Antibody variants against a Pseudonocardia winged helix DNA-binding protein

The target is a winged helix DNA-binding protein from Pseudonocardia: MSTKADNRLAEFLRRVVAGGNDAAPVDVIFGSDTENEVQRSAARNFASSVRDMGYVEPAGGTGDDLQRVRVTAQGREWLGEYDAREPTLHPRFSS

The starting antibody Fv, with heavy (HC) and light (LC) chains each numbered sequentially: VH: QVQLVQSGAEVKKPGASVKVSCKASGYTFTEYFMHWVRQAPGQGLEWMGRINPEDGDTKYAPRLQDRVTMTRDTSTSTVYMELSSLRSEDTAVYYCARLLDVQANYWGQGTTVTVSS VL: DVVMTQSPLSLPVTLGQPASISCKSSQSIYDYFFGDLLNWFQQRPGQSPRRLIYEADDRDSGVPDRFSGSGSGTDFTLKISRVEAEDVGVYYCMQGFQEPLTFGQGTRLEIK

Co-folded model of the target and the binder:
């Protein structure tokens, strides 16, 4: 069974790819249109961690910050390895 | 390596203001909120507020919001906390901190502010 | 505001014995993406606080495995399996679920 950290990462990367590999982390994590600044901060911090691991990069737009991200080749490889493990139900994958 | 280095100790009279600085290094300054937490002698920790260094947006604890101001200078990677209309109960150690980072948590060394007549 | 209530507030412990600290929140602090947003901090005498546990049960890097966190929703526990002299200090829980961020009152751990 994957750790909760790995499951969270896989869910995030999958959602970014599912959104056309160009997505705002806050939208991916919390759905569109959150006004909760704790949630925005948490999403930003999470995305920064994922970039530092090499699994996402800025998707462009104005500046090169993490307002929008895409999954890197390294991130897709990691997700492929995760998906090749024995199937598990992640709480956020429930359907 | 991440470091948060705060300005030195302050002694103030009631009614004055104090401005404490926190210089960040070792990471991308604008990507993480900076929080301020204070601790009166022998007491617990009290969250004062936070600032988003990217755009300067702030949120303050309701008890303090009429007296606290947080600002930042992105060119020096420094945040500031100013507390006005000081009272003796504001005597405390003031910390800057990155609090909500999943991978790591960082605190400044603390700045002692003493308010006495 | 989310109120965090710790017990006990004072915890004298014999060296080598276990210790347990309770933290209860006035509402659930569970986030379905990030889990239970409960942190445990240690503050040794004269030092800045140091995070021990995040997300209720994940140890920070460099934290000894004698420290463990458990609980969910509103009820959380920090355990030290064998207390050492360096563990003397004050322990705080903090919720990171919503602003204002709030701490428990602190539990002073002392060697008796």
């Amino acid at each position: 069974m994957s750790t909760k950290a790995d499951n969270r990462l896989a869910e995030f990367l999958r959602r970014v790819v599912a959104g056309g590999n160009d997505a705002a982390p806050v939208d991916v994590i919390f759905g569109s249109d959150t006004e909760n600044e704790v949630q925005r901060s948490a999403a930003r911090n999470f995305a920064s961690s994922v970039r530092d691991m090499g699994y996402v990069e800025p998707a462009g737009g104005t500046g090169d910050d993490l307002q929008r991200v895409r999954v890197t080749a390294q991130g897709r490889e990691w997700l492929g390895e995760y998906d090749a493990r024995e199937p598990t139900l992640h709480p956020r994958f429930s359907s | 390596q991440v470091q948060l280095v705060q300005s030195g100790a302050e002694v103030k009279k009631p009614g004055a203001s104090v401005k404490v600085s926190c210089k960040a290094s070792g990471y991308t300054f604008t990507e993480y909120f900076m929080h301020w937490v204070r601790q009166a002698p022998g007491q617990g920790l009290e969250w004062m507020g936070r600032i988003n260094p990217e755009d300067g947006d702030t949120k303050y604890a309701p008890r303090l919001q009429d007296r606290v101001t947080m600002t930042r200078d992105t060119s020096t990677s420094t945040v500031y906390m100013e507390l006005s209309s000081l009272r003796s109960e504001d005597t405390a150690v003031y910390y800057c901190a990155r609090l909500l980072d999943v991978q790591a948590n960082y605190w400044g060394q603390g700045t002692t502010v003493t308010v006495s007549s | 505001d989310v109120v965090m209530t710790q017990s006990p507030l004072s915890l004298p412990v014999t060296l080598g014995q276990p210790a347990s600290i309770s933290c209860k929140s006035s509402q659930s602090i569970y986030d379905y993406f990030f889990g239970d947003l409960l942190n445990w901090f240690q503050q040794r005498p004269g030092q800045s606080p140091r995070r021990l546990i995040y997300e209720a049960d994940d140890r920070d890097s460099g934290v000894p495995d004698r420290f463990s966190g458990s609980g969910s929703g509103t009820d959380f526990t920090l355990k030290i399996s064998r207390v050492e002299a360096e563990d003397v200090g004050v322990y705080y829980c903090m919720q990171g679920f919503q602003e204002p961020l709030t701490f428990g009152q602190g539990t002073r751990l002392e060697i008796k």

All structures and binding outcomes here are computed predictions, and none has been measured.

What does HC L100V do in CDR-H3? It is predicted to bind better than the start and becomes the parent, the design that later mutations build on and are compared with. Leucine and the smaller valine both just graze target N45, while LC Y32 loses its packing against target R92. These contacts do not explain the gain.

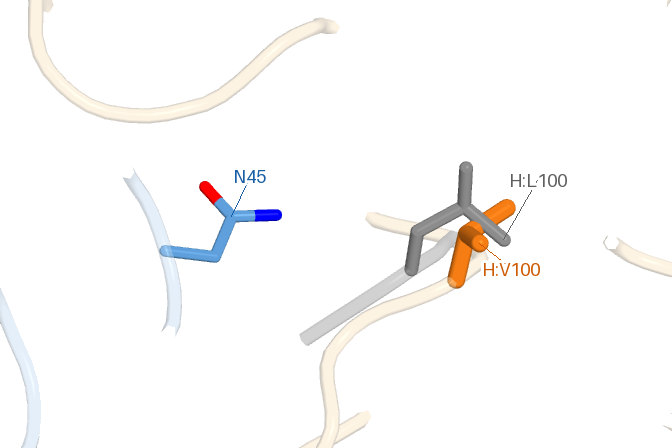
HC L100V near target N45, with the old side chain gray, the new one orange and target residues blue. Here and below, any dashes link polar atoms that lie close in one sampled model; the text counts only contacts that most of the models share.

How does LC F33I + D57G fare? Predicted binding is far worse, so the parent stays. In CDR-L1, F33 lies against target R8, I29 and F46, and in CDR-L2, D57 forms a salt bridge with target K4. The variant cannot be placed reliably on the target; losing the ring, the charge or both could be responsible.

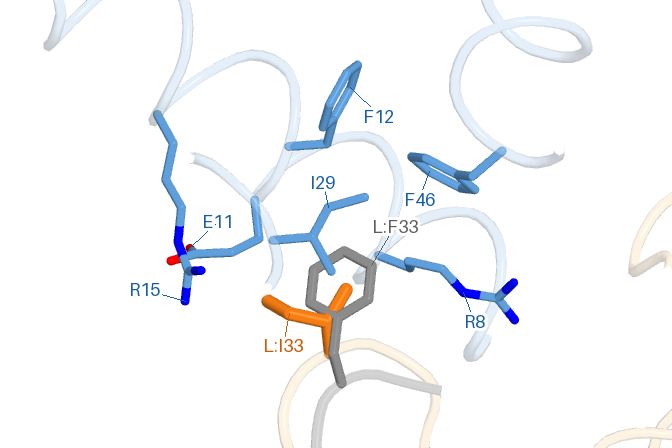
LC F33I with target R8, I29, F46 and their neighbors.

What about HC Y32M + LC E55D? This step is predicted to bind worse and is dropped. In CDR-H1, methionine keeps tyrosine's packing against target N45 but not S48. The shorter LC acid still pairs with target R8 but loses its salt bridge to K4, so reach may matter as well as charge.

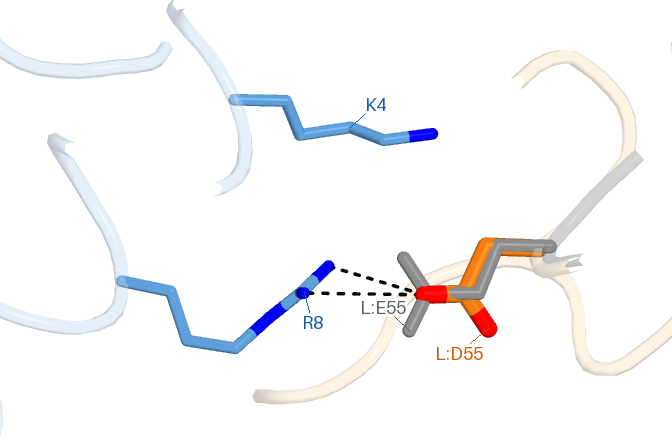
LC E55D beside target K4 and R8.

Does HC F33M + LC F97M make a difference? Predicted binding is about the same, and the parent is kept. Methionine, also hydrophobic, takes over the CDR-H1 ring's packing against target S41. In CDR-L3, position 97 stays peripheral, brushing target V38 and now N36 too.

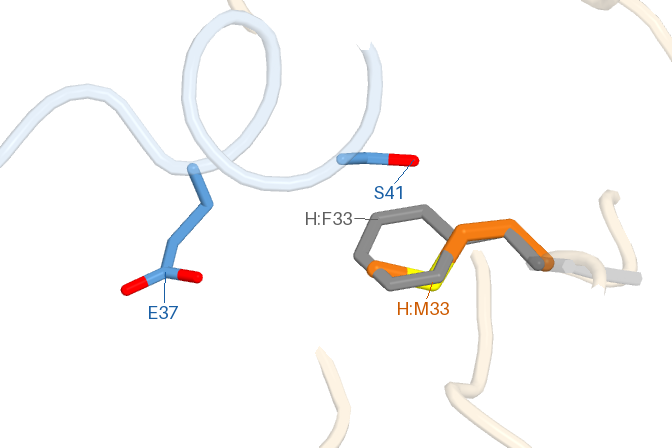
HC F33M beside target E37 and S41.

What follows from HC F33W + E54G? The pair is predicted to bind worse and is set aside. Tryptophan extends the packing from target S41 to E37, but glycine in CDR-H2 gives up a salt bridge to target R44, and LC F34 loses contact with target I29. The losses may outweigh the added surface, though this step cannot separate the mutations.

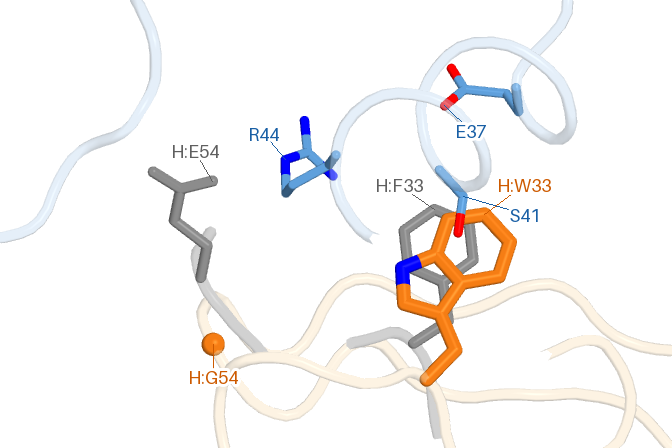
HC F33W + E54G with target E37, S41 and R44.

And LC F33A + F34L, side by side in CDR-L1? This variant is predicted to bind far worse, with no dependable bound arrangement. In the parent, which stays, the two rings together cover target R8, I29, F30, A42 and F46. Smaller aliphatic side chains probably cannot fill this largely hydrophobic patch.

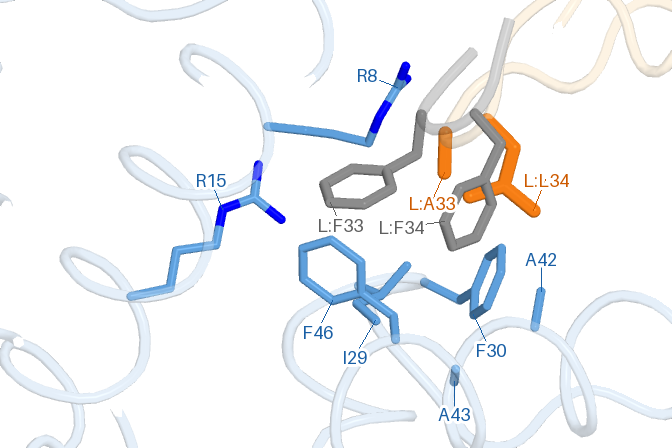
LC F33A + F34L with target residues including R8, I29, F30, A42 and F46.

Where does HC N52D + LC Y32E lead? It is predicted to bind better and becomes the new parent. In CDR-H2, asparagine only skims target R44, whereas the similarly sized, negative aspartate forms a salt bridge with it. HC E31 also gains a backbone hydrogen bond to that arginine. LC position 32, in CDR-L1, has no lasting contact before or after, so the bridge is the likelier cause, though it is not isolated.

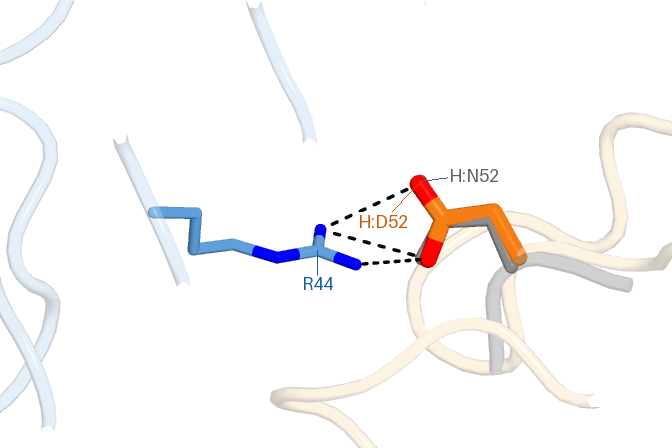
HC N52D beside target R44.

What happens with HC D52G? Binding is predicted to be worse, so aspartate stays. Glycine has no side chain to pair with target R44, and hydrogen bonds from HC E31 to target S48 and from HC V100 to target N45 also go. A new backbone hydrogen bond between LC E55 and target K4 apparently does not compensate, which supports a role for the acid at HC 52.

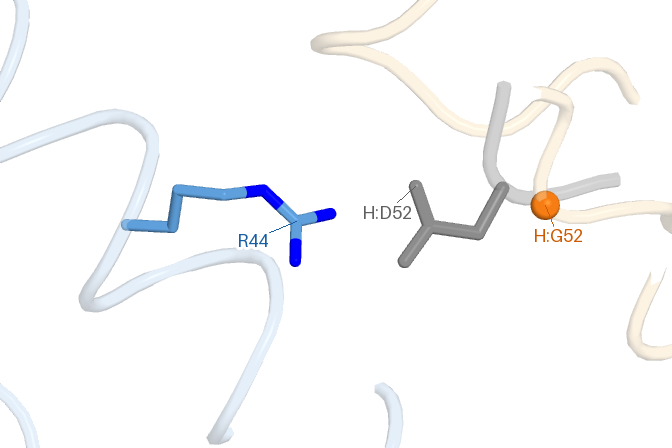
HC D52G beside target R44.

How does LC Q98Y + E99L in CDR-L3 compare with the parent? It is predicted to bind far worse and is discarded. Position 98 hardly meets target V38 either way, while leucine keeps glutamate's packing there and adds target E37. HC E31 loses its backbone hydrogen bond to target R44, but other contacts appear, including a salt bridge from HC R50 to target E37. The contacts leave so large a drop unexplained.

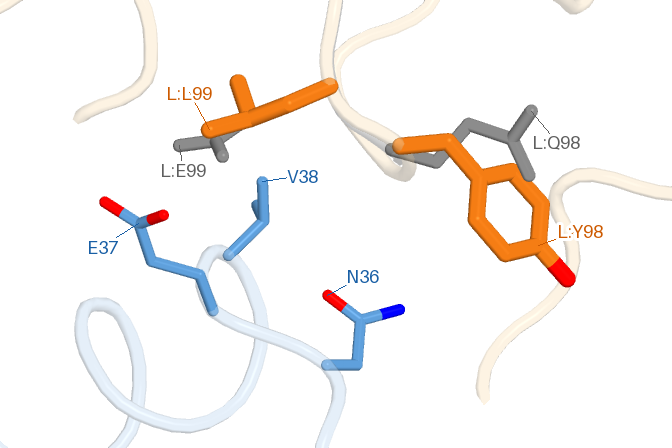
LC Q98Y + E99L with target N36, E37 and V38.

What comes of LC F34L + D58N? The prediction is far worse binding, with no trustworthy model of the complex, and the parent stands. Leucine replaces the ring lying against target R8, F30, A42 and F46, and asparagine removes the CDR-L2 charge paired with target K4. Either loss could matter.

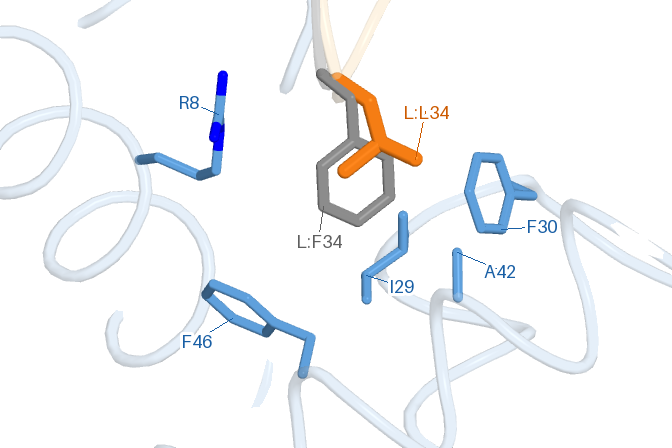
LC F34L among target R8, I29, F30, A42 and F46.

What does LC E99I do alone? It is predicted to bind far worse and is not kept. Like leucine, isoleucine touches target E37 as well as V38, and HC R50 again pairs with target E37. HC E31 also comes near the like-charged target D52. Both hydrophobic replacements appear in poor variants, suggesting that glutamate's charge or polarity matters in a way its packing does not reveal.

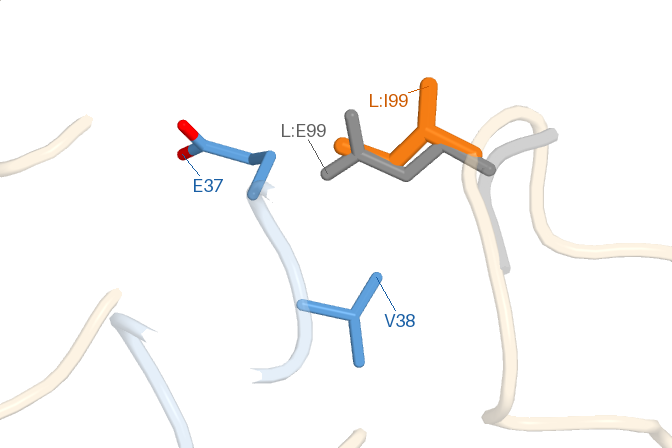
LC E99I beside target E37 and V38.

Does LC F97V change the picture? Predicted binding is essentially level, leaving the parent in place. Glancing contacts with target N36 and V38 give way to a backbone hydrogen bond to N36. As the earlier methionine also suggests, this CDR-L3 position seems not to need a ring.

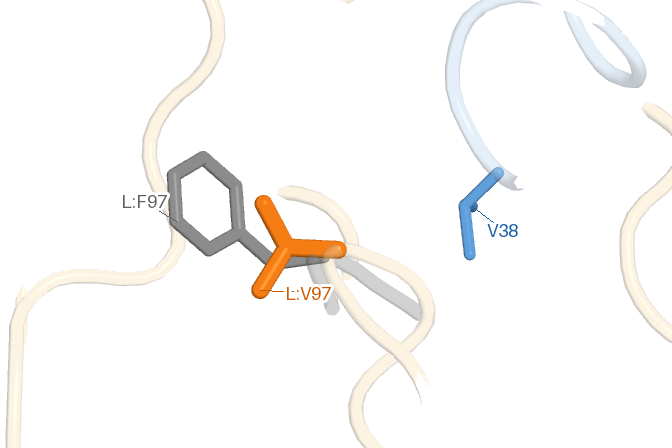
LC F97V near target V38.

How about HC F33W + D101V? This step is predicted to bind better, and both mutations pass into the parent. The larger ring covers target E37 and V38 as well as S41. In CDR-H3, an aspartate grazing target N45 becomes a valine grazing A42. Broader packing and the removal of an unpaired charge may outweigh two lost backbone hydrogen bonds, from HC V100 and LC F34. Tryptophan also appeared in the worse pair with HC E54G, so it cannot take the credit alone.

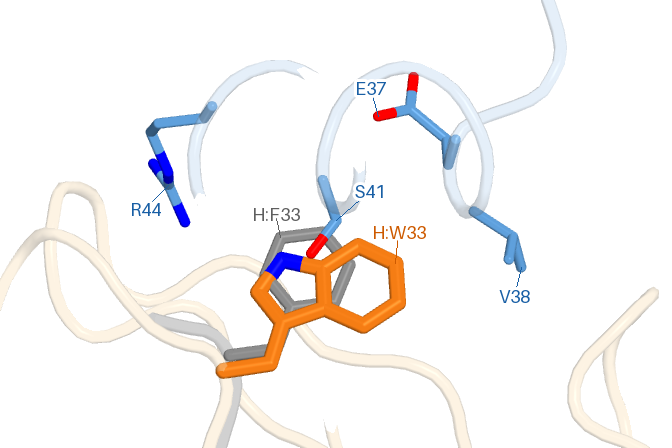
HC F33W with target E37, V38, S41 and R44.

What is the effect of HC E31N + Q103K? It is predicted to bind far worse, finds no convincing placement and is dropped. In CDR-H1, E31 forms a salt bridge with target R51 and hydrogen bonds with R44 and S48; in CDR-H3, Q103 rests against target N45 and S49. Removing an acid and adding a base plausibly both sit badly with this arginine-bearing helix.

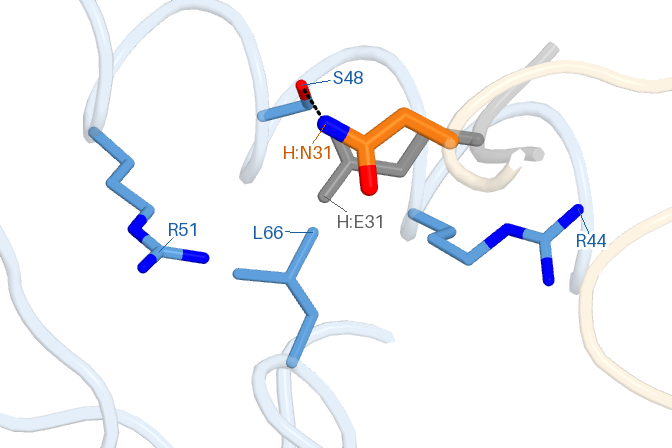
HC E31N with target R44, S48, R51 and L66.

And HC Y32F + Q103L? Little changes in predicted binding, so neither mutation is adopted. Phenylalanine, lacking the hydroxyl, keeps target N45 but loses the hydrogen bond and packing with S48. Leucine covers target N45 and S49 as glutamine does. HC V100 and V101 settle against target N45 and A42 respectively, perhaps offsetting the loss.

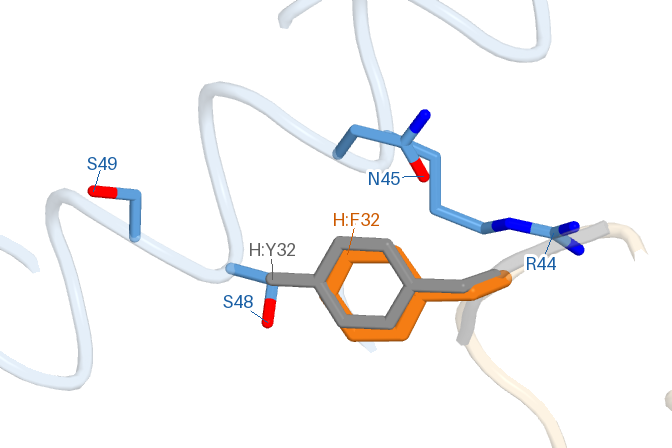
HC Y32F with target R44, N45, S48 and S49.

What if the mutation is HC Y32S? It too is predicted to bind about as well as the parent, which stays. Serine gives up tyrosine's hold on target S48 and only brushes R44 and N45, while HC V100 and V101 again pack more closely. Despite its contacts, the tyrosine appears dispensable here.

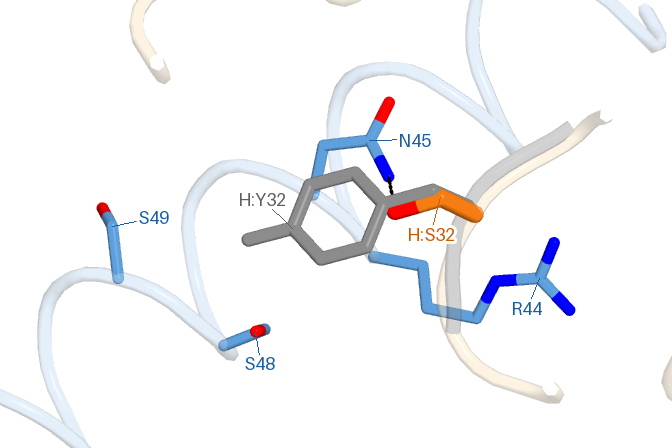
HC Y32S with target R44, N45, S48 and S49.

How does HC V100N + LC F33I turn out? Far worse binding is predicted, without a reliable bound structure, and the parent is retained. HC V100 makes only slight contact with target N45, whereas LC F33 lies against target R8, I29, F46 and F93. Losing the ring is the likelier cause, although the polar asparagine may contribute.

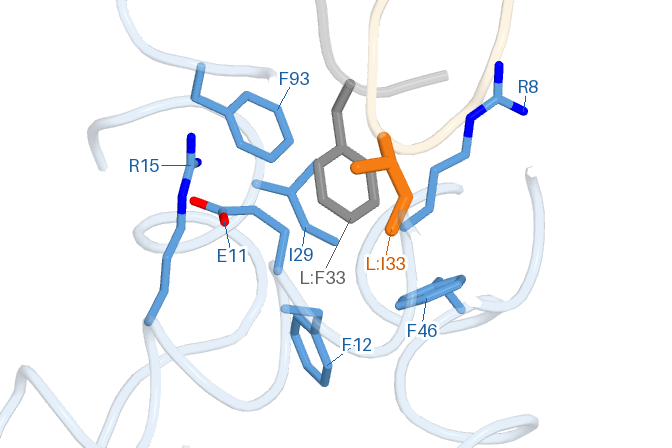
LC F33I with target residues including R8, I29, F46 and F93.

Which design comes out best? It carries HC F33W + N52D + L100V + D101V and LC Y32E. It is predicted to bind far better than the start, with a confidently modelled interface.

Its sequence is: VH: QVQLVQSGAEVKKPGASVKVSCKASGYTFTEYWMHWVRQAPGQGLEWMGRIDPEDGDTKYAPRLQDRVTMTRDTSTSTVYMELSSLRSEDTAVYYCARLVVVQANYWGQGTTVTVSS VL: DVVMTQSPLSLPVTLGQPASISCKSSQSIYDEFFGDLLNWFQQRPGQSPRRLIYEADDRDSGVPDRFSGSGSGTDFTLKISRVEAEDVGVYYCMQGFQEPLTFGQGTRLEIK

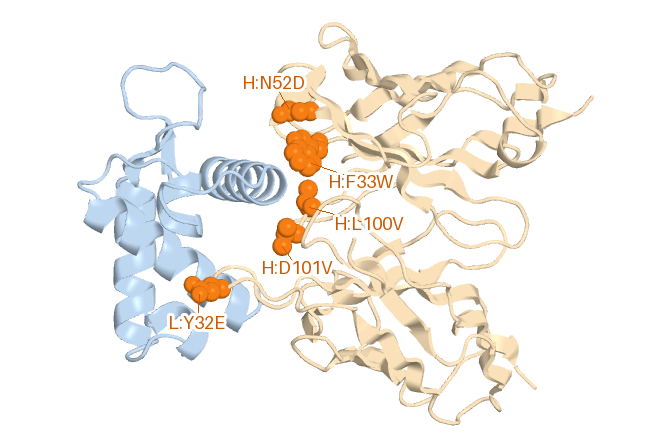
The whole final complex, with the target pale blue, the binder pale orange and side chains that differ from the start as orange spheres.

What does this target want from a binder? The predictions favor aromatic rings at LC 33 and 34, against the hydrophobic patch around target I29, F30 and F46. They also favor acids facing the target's basic residues: HC E31 at R51, HC D52 at R44, and LC E55, D57 and D58 around K4, with E55 also reaching R8 and R92. Glutamate is preferred at LC 99, beside target V38. Valine is favored at HC 100, as is tryptophan at HC 33 together with valine at HC 101. HC 32 and LC 97 tolerate smaller side chains.

The predictions argue against shrinking the CDR-L1 phenylalanines, removing or shortening the paired acids, placing lysine at HC 103 and making LC 99 hydrophobic. Single mutations support the warnings at HC 52 and LC 99; the others rest on paired mutations and are less certain.